# Mutations at the interface of a minibinder and a Bacillus DUF3168 protein

The binder covers a surface made mostly of β-strands, bordered by loops and an acidic helical segment, on a DUF3168 domain-containing protein from Bacillus. Hydrophobic side chains lie among charged and polar ones across this site.

Target sequence: MNFEAKNDLTKALTSDEKLKSLVIGGFHNRYANDVTKYPRVIITEIQNKDDGFFDNKANGSILRFQISIFCNTQTVQNETKIAKQVDNVMKNLDYTCYDSQDLFEEENEIYHKALRYSKVFLI

Starting minibinder, 80 residues: MDEKVDATLSYPNKDGKLRTVKATFNLESDGRLRVNIIFYKDNLEIDIDDEVYDAKPDSGVLDLKDGDRTIRAEYRKRKR

Computed backbone of the complex, before any changes:
Amino acid sequence: MNFEAKNDLTKALTSDEKLKSLVIGGFHNRYANDVTKYPRVIITEIQNKDDGFFDNKANGSILRFQISIFCNTQTVQNETKIAKQVDNVMKNLDYTCYDSQDLFEEENEIYHKALRYSKVFLI
Amino acid sequence: MDEKVDATLSYPNKDGKLRTVKATFNLESDGRLRVNIIFYKDNLEIDIDDEVYDAKPDSGVLDLKDGDRTIRAEYRKRKR
């Protein structure tokens, strides 16, 4: 398992000047309360496990993260811009985007773009 | 790029209030639906990671498993 990756990507995302200016509600680990401003970003560690691929040597780890961009109707115009910059930061950290989904919460009219990234870490 | 299927999920949040979320599922080449919905909010959690369900050709209803609970999803495959 790798216990440093979440801190490293969180620092990269939160220190990016373009994301800081766009993501008014900030970046949150797994959860943000109802009073958090939009746009907001939620970082979720989906998987962190040992992954053995070898040349008869030490194992690695596979990590998966979801980066969730939440916008309300007043801020959804910035959703794609935020998503593109998240992708730029994550690519620079050698993550691969393997899935994305758009969700919409009807009662609250909240737009949610979920971006899913994976990376294999070697020992 | 994977083909998407439109879905509407209905489930009670932590307060017991019924909530509705529009989402998408991935359509497999054999017609099955791959569901990846990981979604955490203040009063709401869904954690369905890479589950595959049998599906009817055009539209239908699924009972999605999310831990100990079931989430009802109405889906409609996109017309071409």
């Amino acid at each position: 398992m790798n216990f440093e990756a979440k801190n490293d990507l969180t620092k990269a995302l939160t220190s990016d000047e373009k994301l800081k200016s766009l993501v008014i509600g900030g970046f949150h680990n797994r959860y943000a309360n109802d009073v958090t401003k939009y746009p907001r970003v939620i970082i979720t560690e989906i998987q962190n496990k040992d992954d053995g691929f070898f040349d008869n040597k030490a194992n690695g780890s596979i990590l998966r993260f979801q980066i969730s961009i939440f916008c309300n109707t007043q801020t959804v115009q910035n959703e794609t811009k935020i998503a593109k910059q998240v992708d730029n930061v994550m690519k620079n950290l050698d993550y691969t985007c393997y899935d994305s989904q758009d969700l919409f919460e009807e009662e609250n009219e909240i737009y949610h773009k979920a971006l899913r990234y994976s990376k294999v870490f070697l020992i | 790029m994977d083909e998407k299927v439109d879905a509407t999920l209905s489930y009670p949040n932590k307060d017991g209030k019924l909530r509705t979320v529009k989402a998408t599922f991935n359509l497999e080449s054999d017609g099955r639906l791959r569901v990846n919905i990981i979604f955490y909010k203040d009063n709401l959690e869904i954690d369905i990671d890479d589950e595959v369900y049998d599906a009817k050709p055009d539209s239908g209803v699924l009972d999605l498993k999310d831990g100990d609970r079931t989430i009802r999803a109405e889906y409609r495959k996109r017309k071409r």

None of these binders has been made or assayed, so all structures and effects on binding are predictions. Each mutant is compared with the parent sequence, the best design up to that point. Residues belong to the binder unless assigned to the target.

## 1. T20S/I37E/F39Y

T20 hydrogen-bonds to target E106 and E107, I37 grazes target Q101, L103 and R116, and F39 rests against target F70, E105 and H112. The mutant is computed to be strongly unfavorable. It has no reliable placement on the target. A new charge near target L103 may contribute, but the three effects cannot be separated.

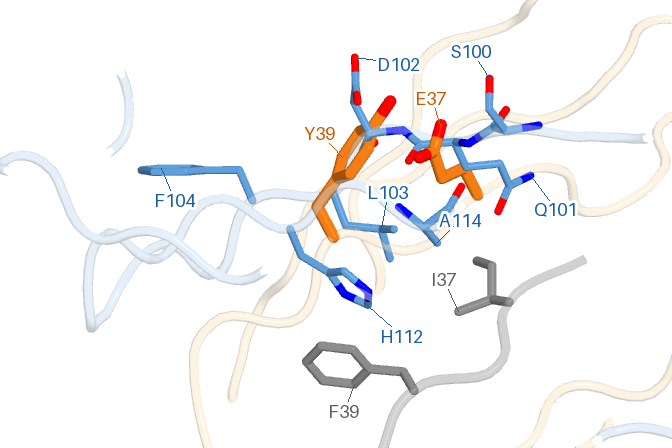
F39Y and I37E are overlaid on the parent pose, with old side chains gray, new ones orange, and target residues including L103, F104 and H112 blue. The close-ups each come from a single predicted structure, whose polar contacts are dashed; a bond that most other predictions lack is treated as absent in the text.

## 2. A23Y/I38L/Y40L

A23 contacts target L103, and Y40 contacts target R30. I38 lies against target I46 and makes a backbone hydrogen bond to target Q66. This combination is computed to be highly unfavorable, with no well-defined complex. Tyrosine may be too large for the space that alanine occupies.

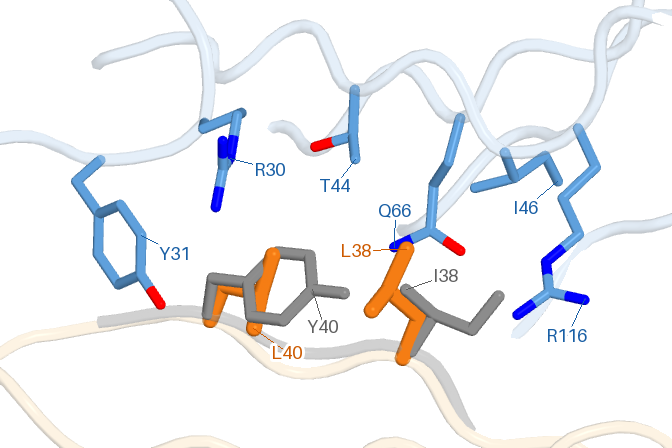
I38L and Y40L are shown with target R30, Y31, T44, I46 and Q66.

## 3. K22P/D42N/D49E

K22 pairs its backbone with that of target F104 and forms a salt bridge with target E106. D42, in a loop, sits near target D34, and D49 pairs with target R64. The computed effect is strongly unfavorable, and the binding mode becomes uncertain. Proline lacks an amide hydrogen and plausibly disrupts the pairing of strand 2 with the target.

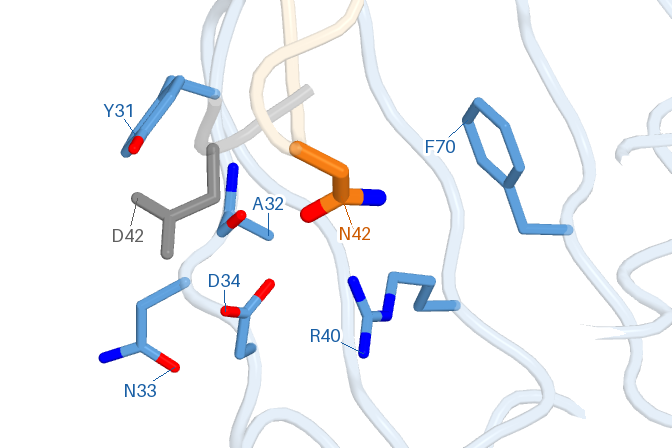
D42N is overlaid on the parent pose near target N33, D34 and R40.

## 4. K4R/Y40I

K4, on strand 1, forms a salt bridge with target D99 and a hydrogen bond to the backbone of target S100, while Y40 touches target R30. The pair is computed to be unfavorable. R4 keeps both interactions, and I40 meets target Y31, I42 and T44 instead. These contacts do not explain the decline.

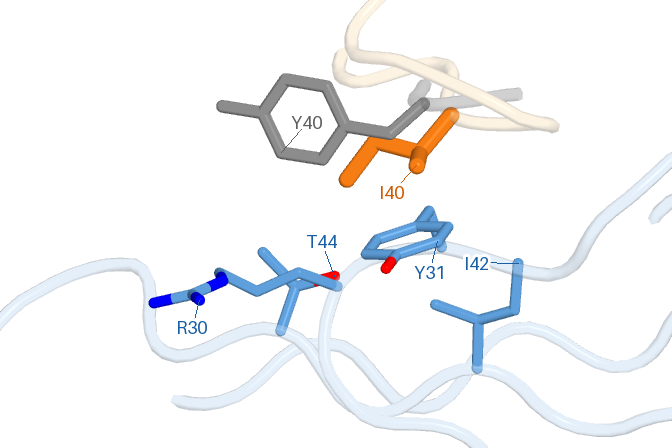
Y40I is shown with target R30, Y31, I42 and T44.

## 5. A23K

A23, on strand 2, sits against target L103. This single mutation is computed to be strongly unfavorable, leaving no dependable bound structure. A long, charged side chain probably fits poorly beside the leucine, and a need for a small residue would also account for the A23Y mutant.

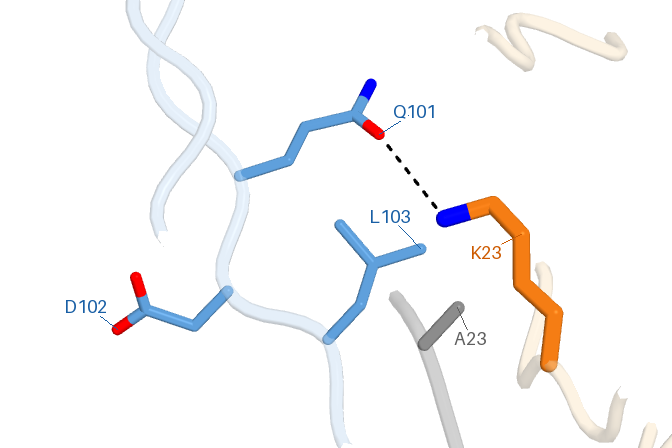
A23K is shown beside target Q101, D102 and L103.

## 6. N26M/F39E

N26 has only marginal contact with target D99, whereas F39 lies against target F70, E105 and H112. Together the mutations are computed to be very unfavorable. M26 has no lasting contact, and E39 touches target F70 and hydrogen-bonds to target H112. Replacing an aromatic ring with an acid near target E105 is a likely cost.

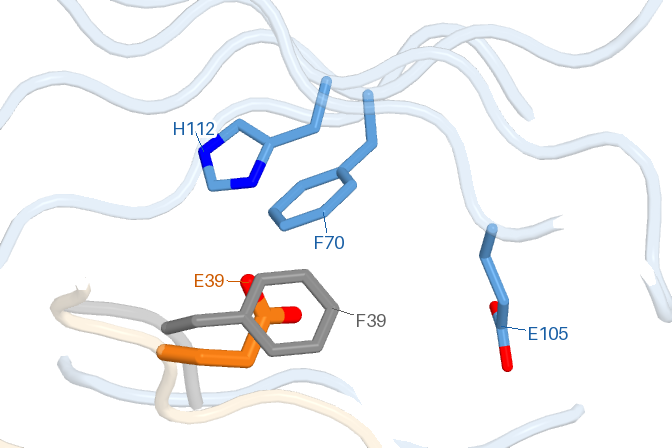
F39E is shown with target F70, E105 and H112.

## 7. T24N/Y40F

T24 makes a backbone hydrogen bond to target Q101, and Y40 contacts target R30. The change is computed to be roughly neutral, so the starting design remains the parent sequence. N24 adds a bond to the backbone of target D102, and F40 shifts to target T44. The tyrosine hydroxyl appears dispensable in this setting.

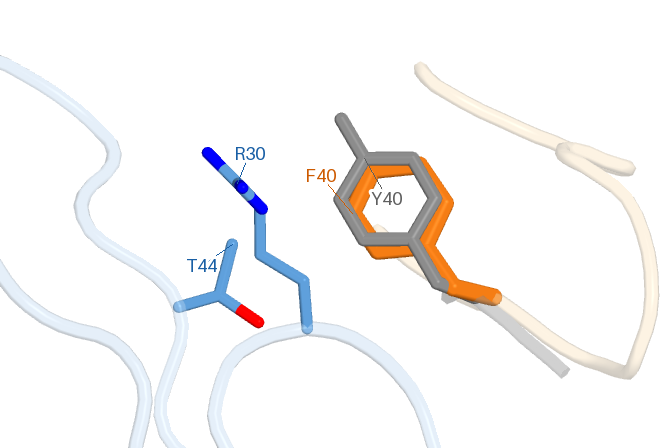
Y40F is shown with target R30 and T44.

## 8. R19Q

R19, on strand 2, only brushes target E107. Glutamine is computed to be favorable, and R19Q enters the parent sequence. Q19 makes faint contact with target E107 and N108, while N36 loses its packing against target R116. Neither change accounts for the gain.

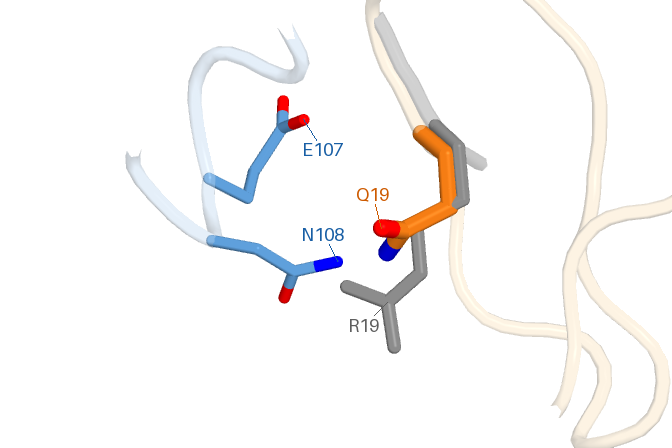
R19Q is shown near target E107 and N108.

## 9. T20S/N36A/D49M

T20 bonds to target E106 and E107, the N36 backbone bonds to target R116, and D49 pairs with target R64. The outcome is computed to be unfavorable. S20 keeps its backbone bonds but switches its side-chain bond from target E107 to E106. A36 bonds through its backbone to target Q101 and R116, M49 meets target I46, and D50 takes over the salt bridge. Losing the strand-favoring branch of threonine may contribute.

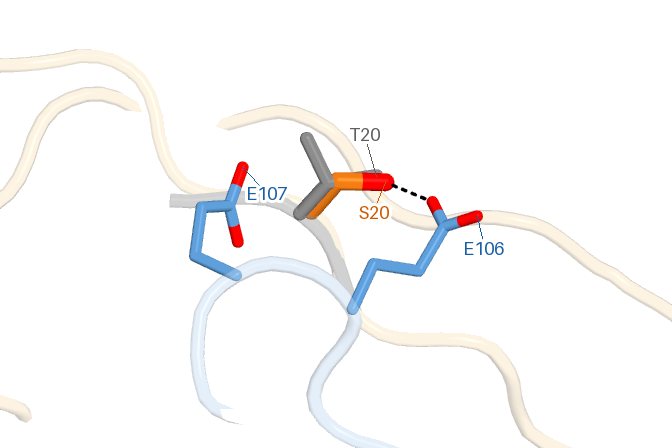
T20S is shown with target E106 and E107.

## 10. I38L/D49Q

I38, on strand 3, contacts target I46 and Q66, and D49, on strand 4, pairs with target R64. The double mutant is computed to be favorable and becomes the parent sequence. L38 exchanges target I46 for T44 and keeps its backbone bond. Q49 and N36 hydrogen-bond to target R116, and Y40 gains contact with target Y31, suggesting a better-seated sheet. The presence of I38L here also suggests that mutant 2 suffers mainly from its other mutations.

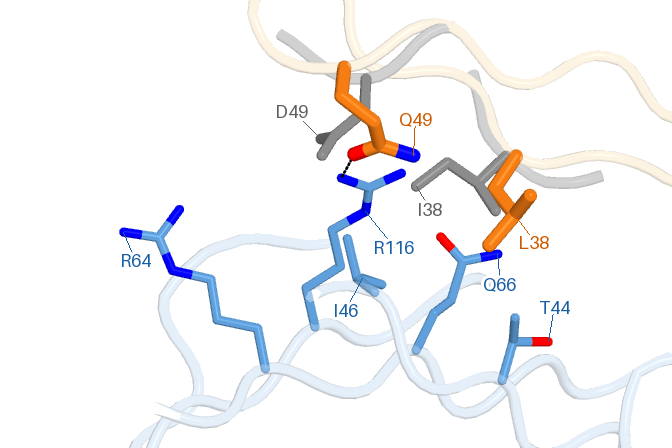
I38L and D49Q are shown with target T44, I46, R64, Q66 and R116.

## 11. Q49D

Q49 hydrogen-bonds to target R116. Restoring aspartate is computed to be unfavorable. D49 forms salt bridges with target R64 and R116, but T24 loses its backbone bond to target Q101. Glutamine is therefore preferred in this background, perhaps because the ion pairs do not repay the cost of desolvating a charge.

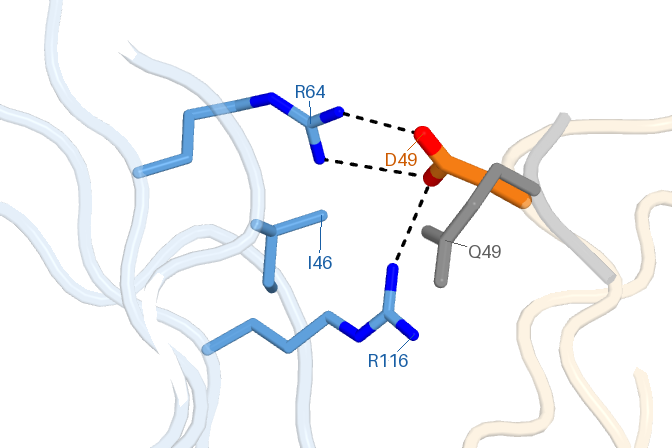
Q49D is shown with target I46, R64 and R116.

## 12. K4Y/T20N/L38H

K4 engages target D99 and S100, T20 bonds to target E106 and E107, and L38 rests on target T44 and Q66. Replacing all three is computed to be highly unfavorable. Y4 has no stable contact, N20 hydrogen-bonds only through its backbone, and H38 lies against target T44 and I46. The lost salt bridge and the more polar side chain at position 38 could both matter.

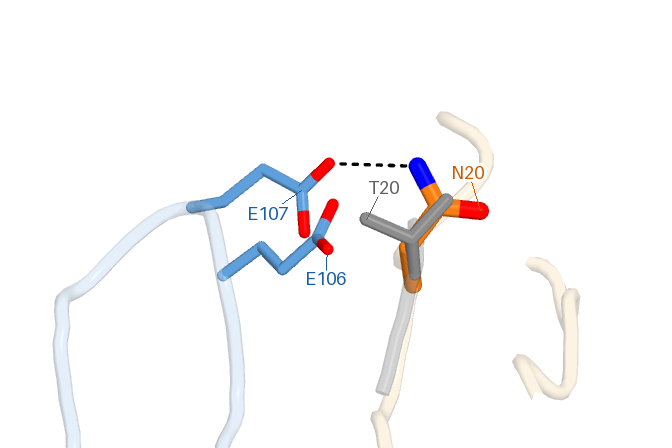
T20N is shown with target E106 and E107.

## 13. Y40M/E45L

Y40 contacts target Y31, and E45, on strand 4, forms a salt bridge with target R30. The computed result is strongly unfavorable, and the binder cannot be placed with confidence. Removing both the ring and the charge may release this target loop.

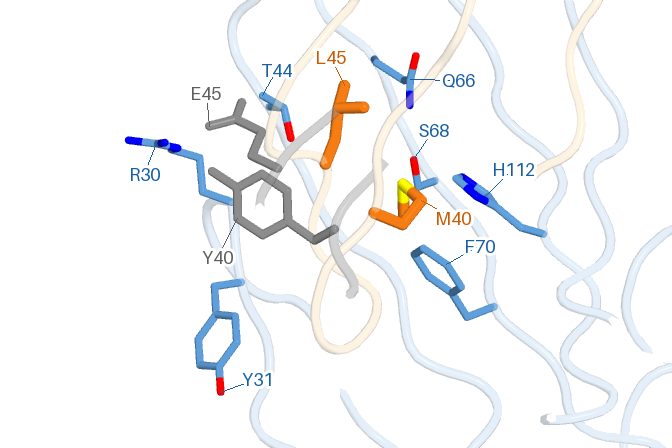
E45L and Y40M are overlaid on the parent pose with target residues including R30, Y31 and T44.

## 14. K22Y/F39Y

K22 lies along target F104 and forms a salt bridge with target E106, while F39 touches target E105. The two tyrosines are computed to be unfavorable. Y22 keeps the backbone pairing but replaces the salt bridge with a hydrogen bond. Y39 bonds to target E105 and also reaches target F70, L103 and H112, while V21 and Y40 lose contacts. The added packing apparently fails to offset these losses.

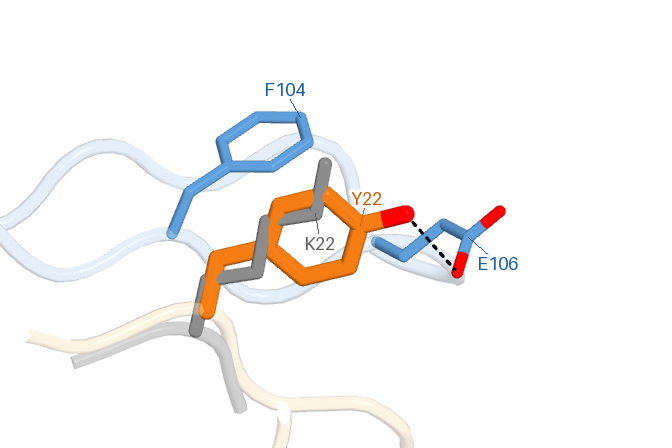
K22Y is shown with target F104 and E106.

## 15. Q19E/Y40T/D50I

Q19 skims target E107 and N108, Y40 contacts target Y31, and D50 pairs with target R64. This mutant is computed to be very unfavorable and yields no convincing complex. An acid near target E107, a missing ring and a missing salt-bridge partner are all possible causes.

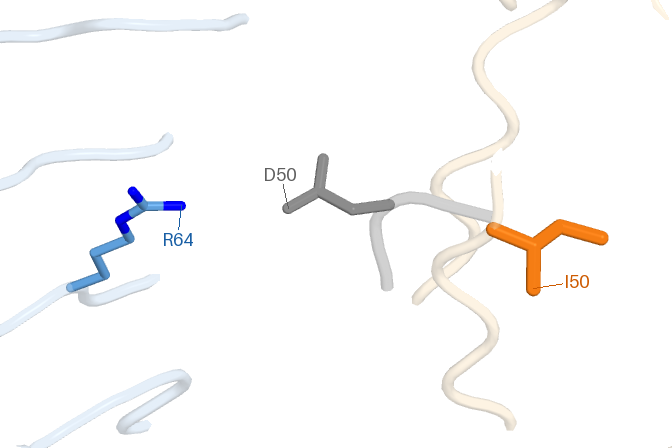
D50I is overlaid on the parent pose beside target R64.

## 16. N13D/K22R/D63I

N13 and D63 make no persistent contact with the target, whereas K22 engages target F104 and E106. The set is computed to be favorable, and all three mutations are kept. R22 preserves the lysine's interactions, and D13 and I63 stay off the interface. K17 and Q19 now engage target E107 in place of T20, and T24 pairs with the backbone of target D102, although N36 loses its bond to target R116. The longer strand pairing may explain the gain, but no single mutation can be credited.

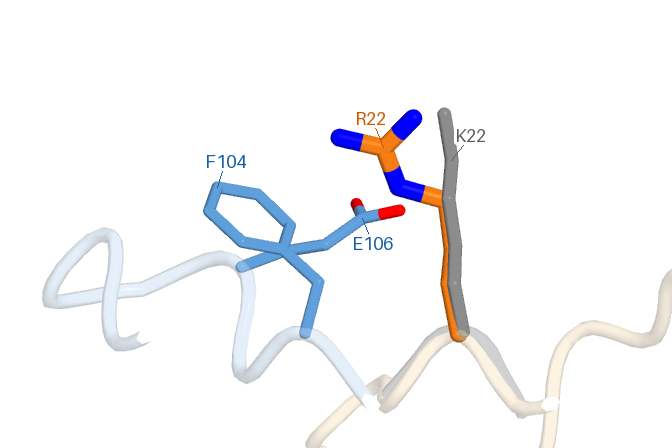
K22R is shown with target F104 and E106.

## 17. R22K/L38F

R22 contacts target F104 and E106, and L38 contacts target T44 and Q66. The computed effect is unfavorable. K22 keeps the same partners and F38 adds target I46, which Q49 no longer touches, while F39 shifts from target E105 to L103. The larger ring may displace its neighbors, though the loss of arginine could also contribute.

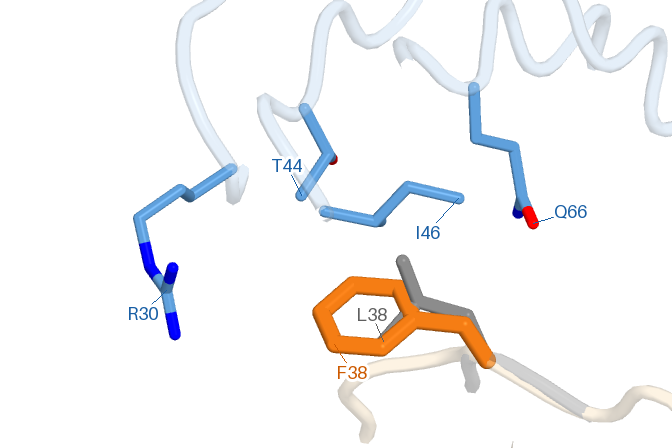
L38F is shown with target R30, T44, I46 and Q66.

## Final design and interface preferences

The best design is mutant 16, which carries N13D/R19Q/K22R/I38L/D49Q/D63I. It is computed to be far more favorable than the start, and its interface is predicted with confidence.

Final sequence: MDEKVDATLSYPDKDGKLQTVRATFNLESDGRLRVNILFYKDNLEIDIQDEVYDAKPDSGVLILKDGDRTIRAEYRKRKR

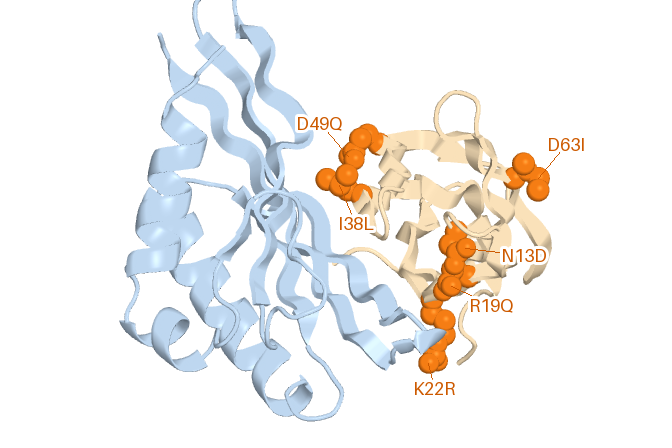
The final complex shows the target in pale blue and the binder in pale orange, with side chains that differ from the start as orange spheres.

The predictions favor a binder strand whose positions 20, 22 and 24 pair with the backbone of target E106, F104 and D102. Along it they favor glutamine at 19, threonine at 20, a positive side chain at 22 for target E106, and a small residue at 23 against target L103. Beside this strand, the preferred design has leucine at 38 against target T44 and Q66, aromatic rings at 39 and 40, and neutral glutamine at 49. K4, K17 and D50 complement the charges of target D99, E107 and R64, respectively.

Single mutations argue against lysine at 23, aspartate at 49 and arginine at 19. With less certainty, combined mutations argue against proline or tyrosine at 22, a ring at 23 or 38, an acid at 37 or 39, and a nonaromatic residue at 40. Extra packing or salt bridges do not by themselves ensure better predicted binding.